Nanobody Mutations at a Mixed Charged and Hydrophobic Site on YchJ

An arginine stood out at this site, a positive charge on a helix beside methionine and phenylalanine side chains. It belonged to our target, the UPF0225 protein YchJ from Methylophaga frappieri, or possibly one domain of it.

The target sequence: MATQLMRARYSAFTLGKIDFLLQTLHPDKRQPDDREHLETICATTTWLGLTILANTQQTDTASVEFVAFYDDSPLGQLHERSQFTYETGLWFYRDGLILPPVSLPRNAVCLCGSGLKFKRCHGR

The starting nanobody: QVQLVESGGGLVQAGGSLRLSCAASGFGGRILALHWYRQAPGKEREWVAAITDSGGKIHYADSVKGRFTISRDNAKNTVYLQMNSLKPEDTAVYYCNVLSLKSMFQAGEYWGQGTQVTVSS

Co-folded model of the target and the binder:
Amino acid sequence: MATQLMRARYSAFTLGKIDFLLQTLHPDKRQPDDREHLETICATTTWLGLTILANTQQTDTASVEFVAFYDDSPLGQLHERSQFTYETGLWFYRDGLILPPVSLPRNAVCLCGSGLKFKRCHGR
Amino acid sequence: QVQLVESGGGLVQAGGSLRLSCAASGFGGRILALHWYRQAPGKEREWVAAITDSGGKIHYADSVKGRFTISRDNAKNTVYLQMNSLKPEDTAVYYCNVLSLKSMFQAGEYWGQGTQVTVSS
Repeated sequence: MATQLMRARYSAFTLGKIDFLLQTLHPDKRQPDDREHLETICATTTWLGLTILANTQQTDTASVEFVAFYDDSPLGQLHERSQFTYETGLWFYRDGLILPPVSLPRNAVCLCGSGLKFKRCHGR
Repeated sequence: QVQLVESGGGLVQAGGSLRLSCAASGFGGRILALHWYRQAPGKEREWVAAITDSGGKIHYADSVKGRFTISRDNAKNTVYLQMNSLKPEDTAVYYCNVLSLKSMFQAGEYWGQGTQVTVSS
């Protein structure tokens, strides 16, 4: 299931499991410097959570739209619609389109786990 | 779509100062790092300084520590390199380099065309 792979790749990224990220990237999308770039992303980003917003799946293809938040000031967001293909019994991540940031309510609890409202934490 | 525009190069006497700018635009994802590199004629390209994410971490090559200062104006999405106490050995083409997210978990590396810095004795 593409959403299961999406969640697994998110977890791998938070834990720095670079080999899993490379293995689950579709071979047609791999580049020589992927490992170095993934290591840099993992070293420079602290992810705060993942929310799947939409999922469309057909037999051999899927699209997963999500938002992931990372610790930055102001709050970092990666809003993306990702494409996946199912080949030889395995799902692969292919690529995605980065979308504009989602709006966050000021009075919602901040995603950093502080217990503070967004307007008093990462939304100041 | 992606553009890196360097400026501020020129001719300066030894001991002088220059301020280089790198204006970055057209990036759809997070900018992970901005770097300055330089390349003197007949030499390999040399890393000079880096500023990561929103400006939280700054690093310098030993050869420029104490003389060069990197900074970022997030409102303009522009990175600066203030070069003081310039020496003839600082003569080079200075390149801006950006590493940014292209999608979830994929990054791209982008280079500017460079700006010439010439330090006369």

We count residues sequentially along each chain, without an antibody numbering scheme. That arginine was target Arg9, and the binder's CDR3 loop initially laid Phe105 against it, while binder Met104 reached a neighbouring hydrophobic patch. The binder's CDR2 lay near target Asp72, and its CDR1 touched target Ile41.

Nothing here was measured: the structures were computed, and each effect came from comparing the predicted interfaces. A script chose the mutations, all in the binder, and each variant was built on and compared with the best design so far, which we call the template.

1. We began with Arg30Glu in CDR1 and Phe105Ser in CDR3, a variant that ranked lower than the starting design. Arg30 had only grazed target Tyr70, but Phe105 had rested against target Met6, Arg9 and Phe13. The variant could not be placed reliably on the target. Shrinking the ring to a serine may have removed useful contact, though the charge reversal could also have mattered. The template stayed.

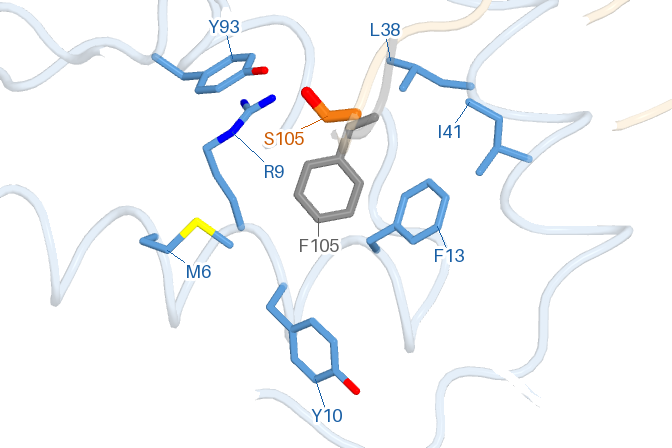
Phe105Ser, laid onto the template's pose near target Met6, Arg9 and Phe13, with the old side chain gray, the new one orange and target residues blue. Each close-up shows one of several predicted models, with close polar atoms joined by dashes; the discussion ignores those that don't recur across predictions.

2. Thr52Ile in CDR2, together with Ser103Asn in CDR3, was predicted to improve binding. Thr52 had no consistent partner, and isoleucine just reached target Thr44. Asn103 kept the serine's hydrogen bond to target Tyr93 and also settled against that ring and target Gly96. Both larger side chains probably added a little contact, and both were carried forward.

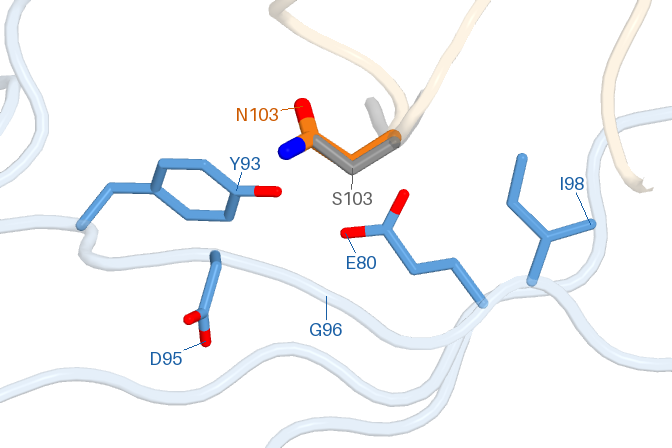
Ser103Asn beside target Tyr93, Asp95 and Gly96.

3. Predicted affinity was higher with three CDR3 mutations, Met104Ile, Phe105Asp and Ala107Leu. Like the methionine, Ile104 lay against target Phe13, Phe66 and Leu78 and kept a backbone hydrogen bond to target Glu80, though it traded target Tyr10, Trp47 and Ala68 for Tyr93. Phe105 had merely leaned on target Arg9, whereas aspartate formed a salt bridge with it. Leu107 extended the alanine's contact with target His37 to Thr40 and Ile41, adding a backbone hydrogen bond to the histidine. Binder Asn103 lost its hydrogen bond, but the trio, whose shares we could not separate, entered the template.

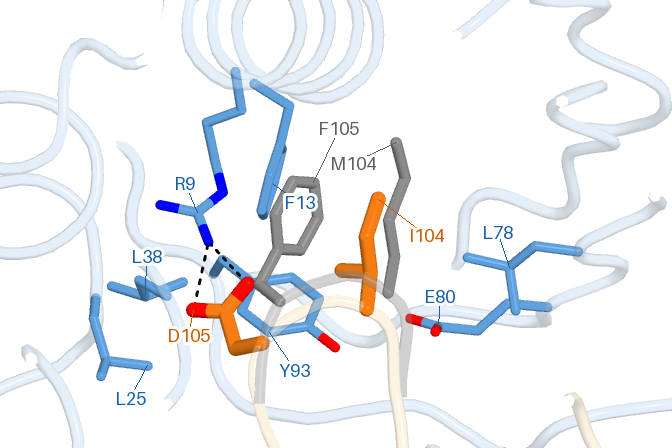
Met104Ile and Phe105Asp among target Arg9, Phe13, Leu78 and Tyr93.

4. Ile104Glu alone was predicted to diminish binding sharply. The isoleucine had nestled among target Phe13, Phe66, Leu78 and Tyr93, and with glutamate no dependable complex emerged. Burying a carboxylate among such side chains is costly, and target Glu80 would probably have repelled it too. We kept isoleucine.

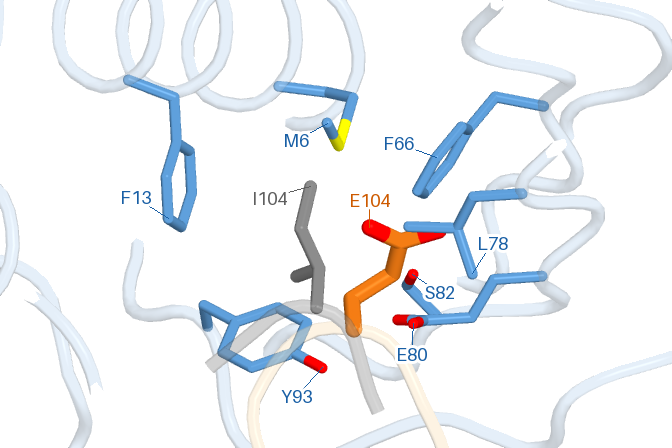
Ile104Glu on the template's pose, near target Phe13, Phe66, Leu78 and Glu80.

5. The CDR3 pair Gln106Phe and Leu107Pro ranked far lower, and was dropped. Gln106 had brushed a largely polar stretch including target Gln31, Asp34 and His37, while Leu107 had covered part of the helix there. The variant's position was uncertain. A phenyl ring offers polar groups little, and proline restricts the backbone, so either could have been responsible.

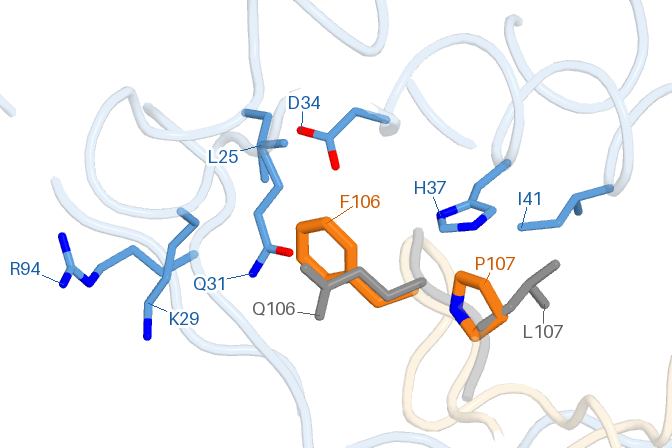
Gln106Phe and Leu107Pro near target Gln31, Asp34, His37 and Ile41.

6. With Arg30Gly and Gln106Arg, predicted affinity was much lower. In this template, Arg30 had hydrogen-bonded to target Thr45 and the backbone of Thr44, and lain against Tyr70, while Gln106 touched the target only lightly. No trustworthy arrangement was found for the variant. Glycine could not supply those side-chain contacts, but the pair did not reveal which mutation did the damage. Neither was kept.

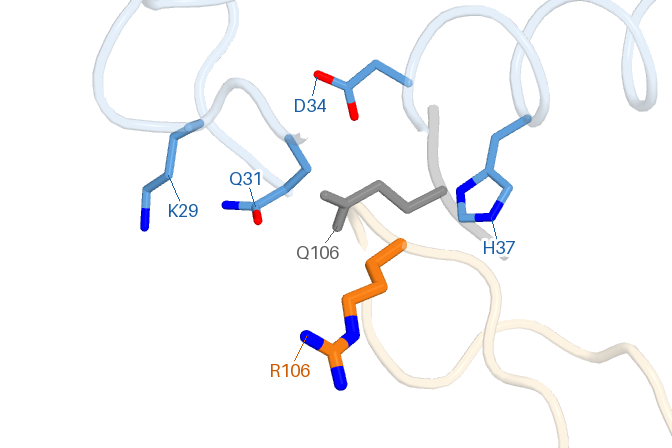
Gln106Arg on the template's pose, near target Lys29, Gln31, Asp34 and His37.

7. Ala33Leu in CDR1 and Asp53Arg in CDR2 were together predicted to boost binding. Leucine reached target Thr44, where alanine had made no lasting contact. Asp53 had sat close to target Asp72, negative against negative, and arginine turned that likely repulsion into a salt bridge. Binder Gly29 also gained a backbone hydrogen bond to target Tyr70, while binder Arg30 gave up its hydrogen bonds and moved to target Ile98. Both mutations joined the template.

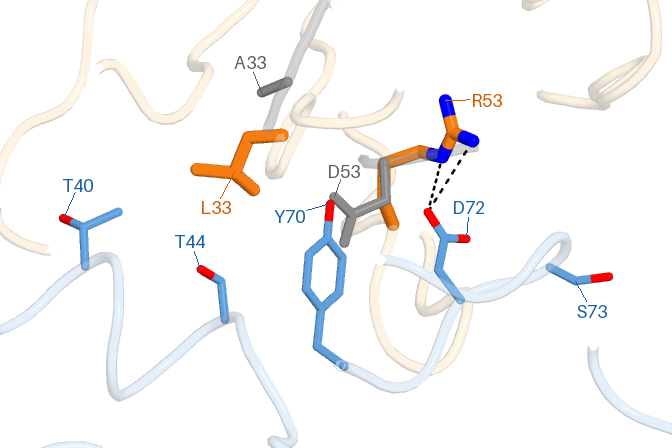
Asp53Arg and Ala33Leu with target Thr44, Tyr70 and Asp72.

8. Gly29Ile in CDR1, combined with Asp105Ile in CDR3, was predicted to impair binding severely. Residue 29 lost its backbone hydrogen bond and only skimmed target Tyr70. Ile105 added contact with target Phe13 and Leu25 but forfeited the salt bridge to Arg9, and binder Ser54 lost hydrogen bonds to the target's backbone. The extra hydrophobic contact apparently did not repay these polar losses, and the template stood.

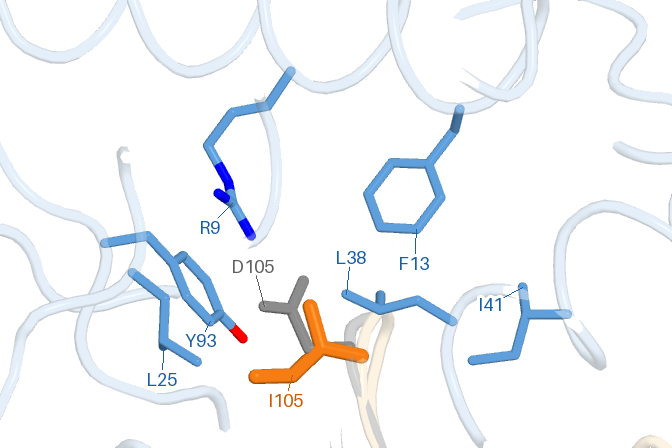
Asp105Ile among target Arg9, Phe13, Leu25, Leu38 and Tyr93.

9. A variant carrying Gly55Leu in CDR2 and Leu101Met in CDR3 ranked much lower. Methionine touched target Ile41 and Leu78 just as leucine had. Gly55, however, had made a backbone-to-backbone hydrogen bond with target Asp71, and Leu55 found no stable partner. The whole binder shifted, and its Arg53 no longer lay against target Asp72. Perhaps that part of CDR2 needed glycine's flexibility. We retained neither mutation.

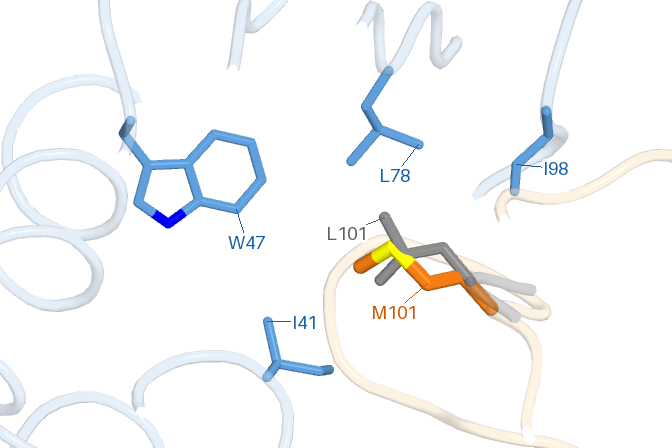
Leu101Met near target Ile41, Trp47, Leu78 and Ile98.

10. For the single CDR3 mutation Lys102Tyr, predicted affinity was far lower. Lysine had made only glancing contact with target Gly96 and Ile98, yet the tyrosine variant had no well-defined placement. Those contacts did not explain so large a loss; an effect on loop shape was one possibility. Lysine stayed.

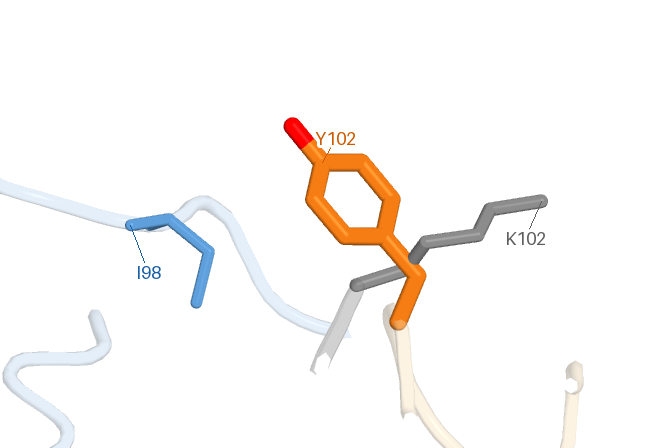
Lys102Tyr on the template's pose, beside target Ile98.

11. Asp105Glu with Leu107Asn was predicted to diminish binding greatly, and we set the pair aside. Asp105 had paired with target Arg9, and Leu107 had lain along target His37, Thr40 and Ile41. Neither replacement could be located with confidence. Glutamate preserved the charge but may have been too long, or asparagine may have been too polar for the leucine's place.

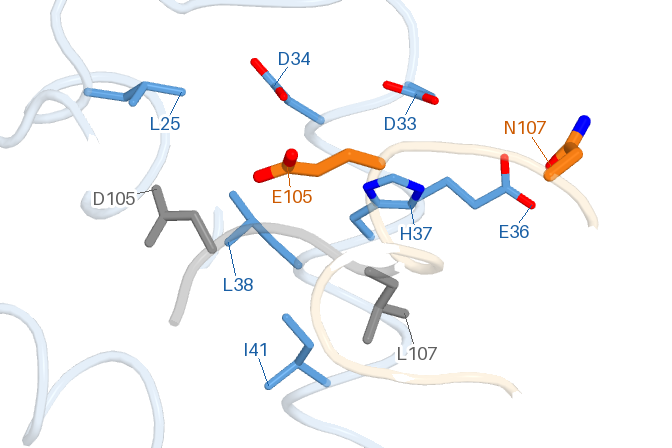
Asp105Glu and Leu107Asn on the template's pose, near target His37, Leu38 and Ile41.

12. Gln106Arg, this time alone, ranked higher and became part of the template. Where glutamine had scarcely touched the target, the longer, positive arginine formed salt bridges with target Asp33 and Asp34 and hydrogen-bonded to His37. This seemed to outweigh the loss of binder Gly55's backbone bond and some of binder Leu107's packing. In hindsight, variant 6 may have suffered from Arg30Gly, although its template also differed.

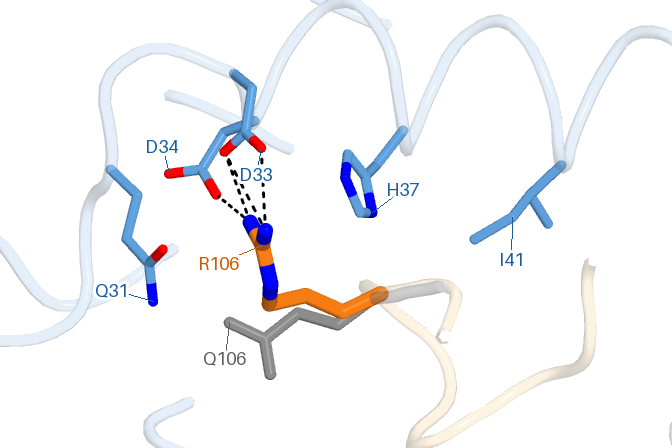
Gln106Arg with target Asp33, Asp34 and His37.

13. Leu99Asp, near the base of CDR3, was predicted to impair binding heavily. Leu99 had no regular target contact in the template, yet the aspartate variant could not be positioned reliably, so the contacts offered no explanation. The leucine may have supported the loop from within, and it remained.

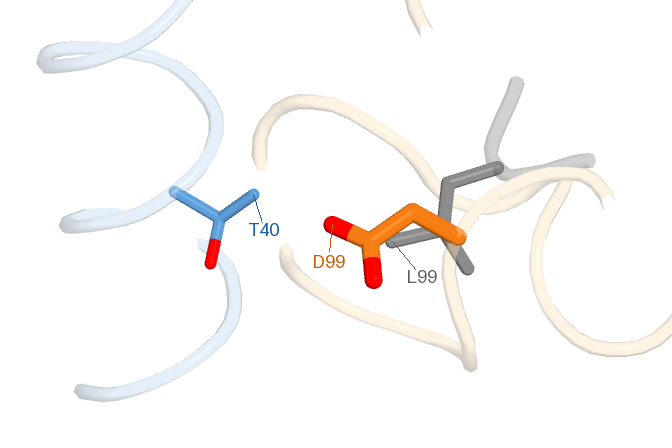
Leu99Asp on the template's pose, near target Thr40.

14. Pairing Ile58Thr in CDR2 with Leu99Asp also gave a much lower predicted affinity. Neither original residue had consistently touched the target, and again the complex was ill-defined. Since Leu99Asp alone had already caused a large drop, we learned only that Ile58Thr did not rescue it. The template was unchanged.

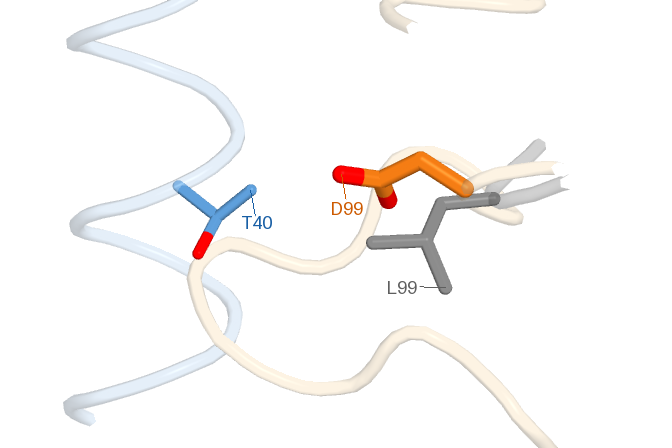
Leu99Asp from the double variant, laid onto the template's pose near target Thr40.

15. Gly28Arg, Gly55Pro and Ile104Val, one in each CDR, together ranked lower. Where Gly28 had hardly met the target, arginine hydrogen-bonded to the backbone of target Ile98 and touched Pro100. Pro55 lost the glycine's light contact with target Asp71. Val104 kept its backbone bond to target Glu80 but no longer reached Phe66, and binder Gly29 lost its bond to target Tyr70. These losses may have outweighed the gains, and none of the three was adopted.

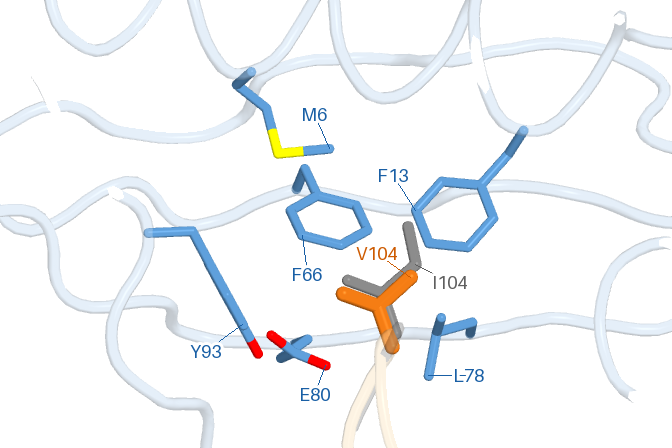
Ile104Val among target Phe13, Phe66, Leu78, Glu80 and Tyr93.

16. Arg30Lys plus Ile52Asn was predicted to diminish binding substantially. Lysine rested on target Ile98 as arginine had, but Asn52 lost the isoleucine's contact with target Thr44. Binder Leu32 also left target Ile41, and binder Ser54 lost its bonds to the backbone of target Thr46 and Asp71. That pattern suggested a disturbed CDR2, without clearing the lysine. We kept the template.

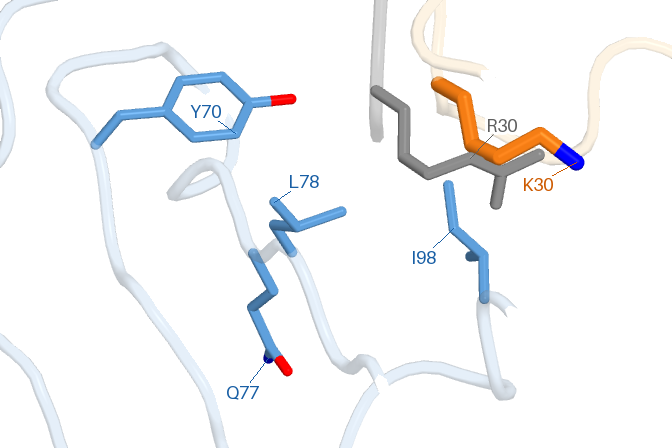
Arg30Lys near target Tyr70, Gln77, Leu78 and Ile98.

17. Ile52Leu with Lys102Pro ranked far below the template and was not retained. Ile52 had lain against target Thr44, Lys102 had been marginal to the interface, and the variant had no reliable placement. Proline may have distorted CDR3, which would fit the loop-shape reading of Lys102Tyr, but the leucine's part remained unknown.

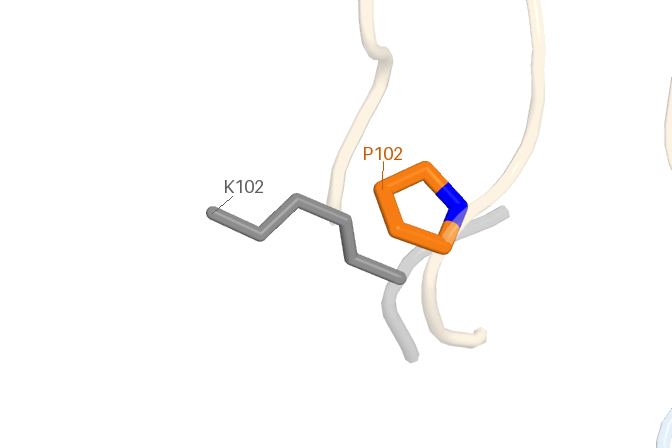
Lys102Pro, with no target residue close enough to be drawn.

The best design overall was variant 12, which ranked far higher than the start and had a confidently predicted interface. It carried Ala33Leu, Thr52Ile, Asp53Arg, Ser103Asn, Met104Ile, Phe105Asp, Gln106Arg and Ala107Leu.

Its sequence: QVQLVESGGGLVQAGGSLRLSCAASGFGGRILLLHWYRQAPGKEREWVAAIIRSGGKIHYADSVKGRFTISRDNAKNTVYLQMNSLKPEDTAVYYCNVLSLKNIDRLGEYWGQGTQVTVSS

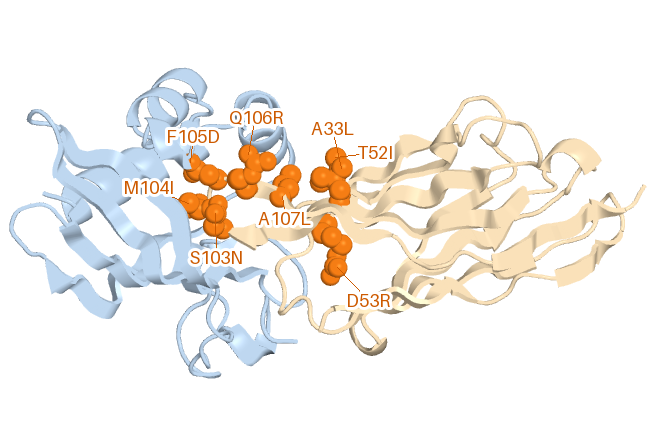
The whole final complex, with the target pale blue, the binder pale orange and side chains that differ from the start as orange spheres.

So what did this target want? The predictions favored a hydrophobic anchor with matched charges around it. The anchor was binder Ile104, set among target Phe13, Phe66, Leu78 and Tyr93. Next to it came a short acid at binder 105 for target Arg9, and an arginine at binder 106 for target Asp33 and Asp34. Binder Arg53 and framework Arg72 both paired with target Asp72. Aliphatic side chains at binder 32, 33, 52, 101 and 107 covered the target helix from Thr40 to Thr44, while binder Gly29, Ile31 and Ser54 supplied hydrogen bonds along the target's Tyr70 and Asp71.

Among single mutations, the predictions favored Gln106Arg and argued against glutamate at binder 104, tyrosine at 102 and aspartate at 99, although the last two positions contributed little direct contact. More tentatively, since these came in combinations, they favored keeping binder Arg30 and the glycines at 29 and 55, and avoiding proline in the binding loops or an acid facing target Asp72.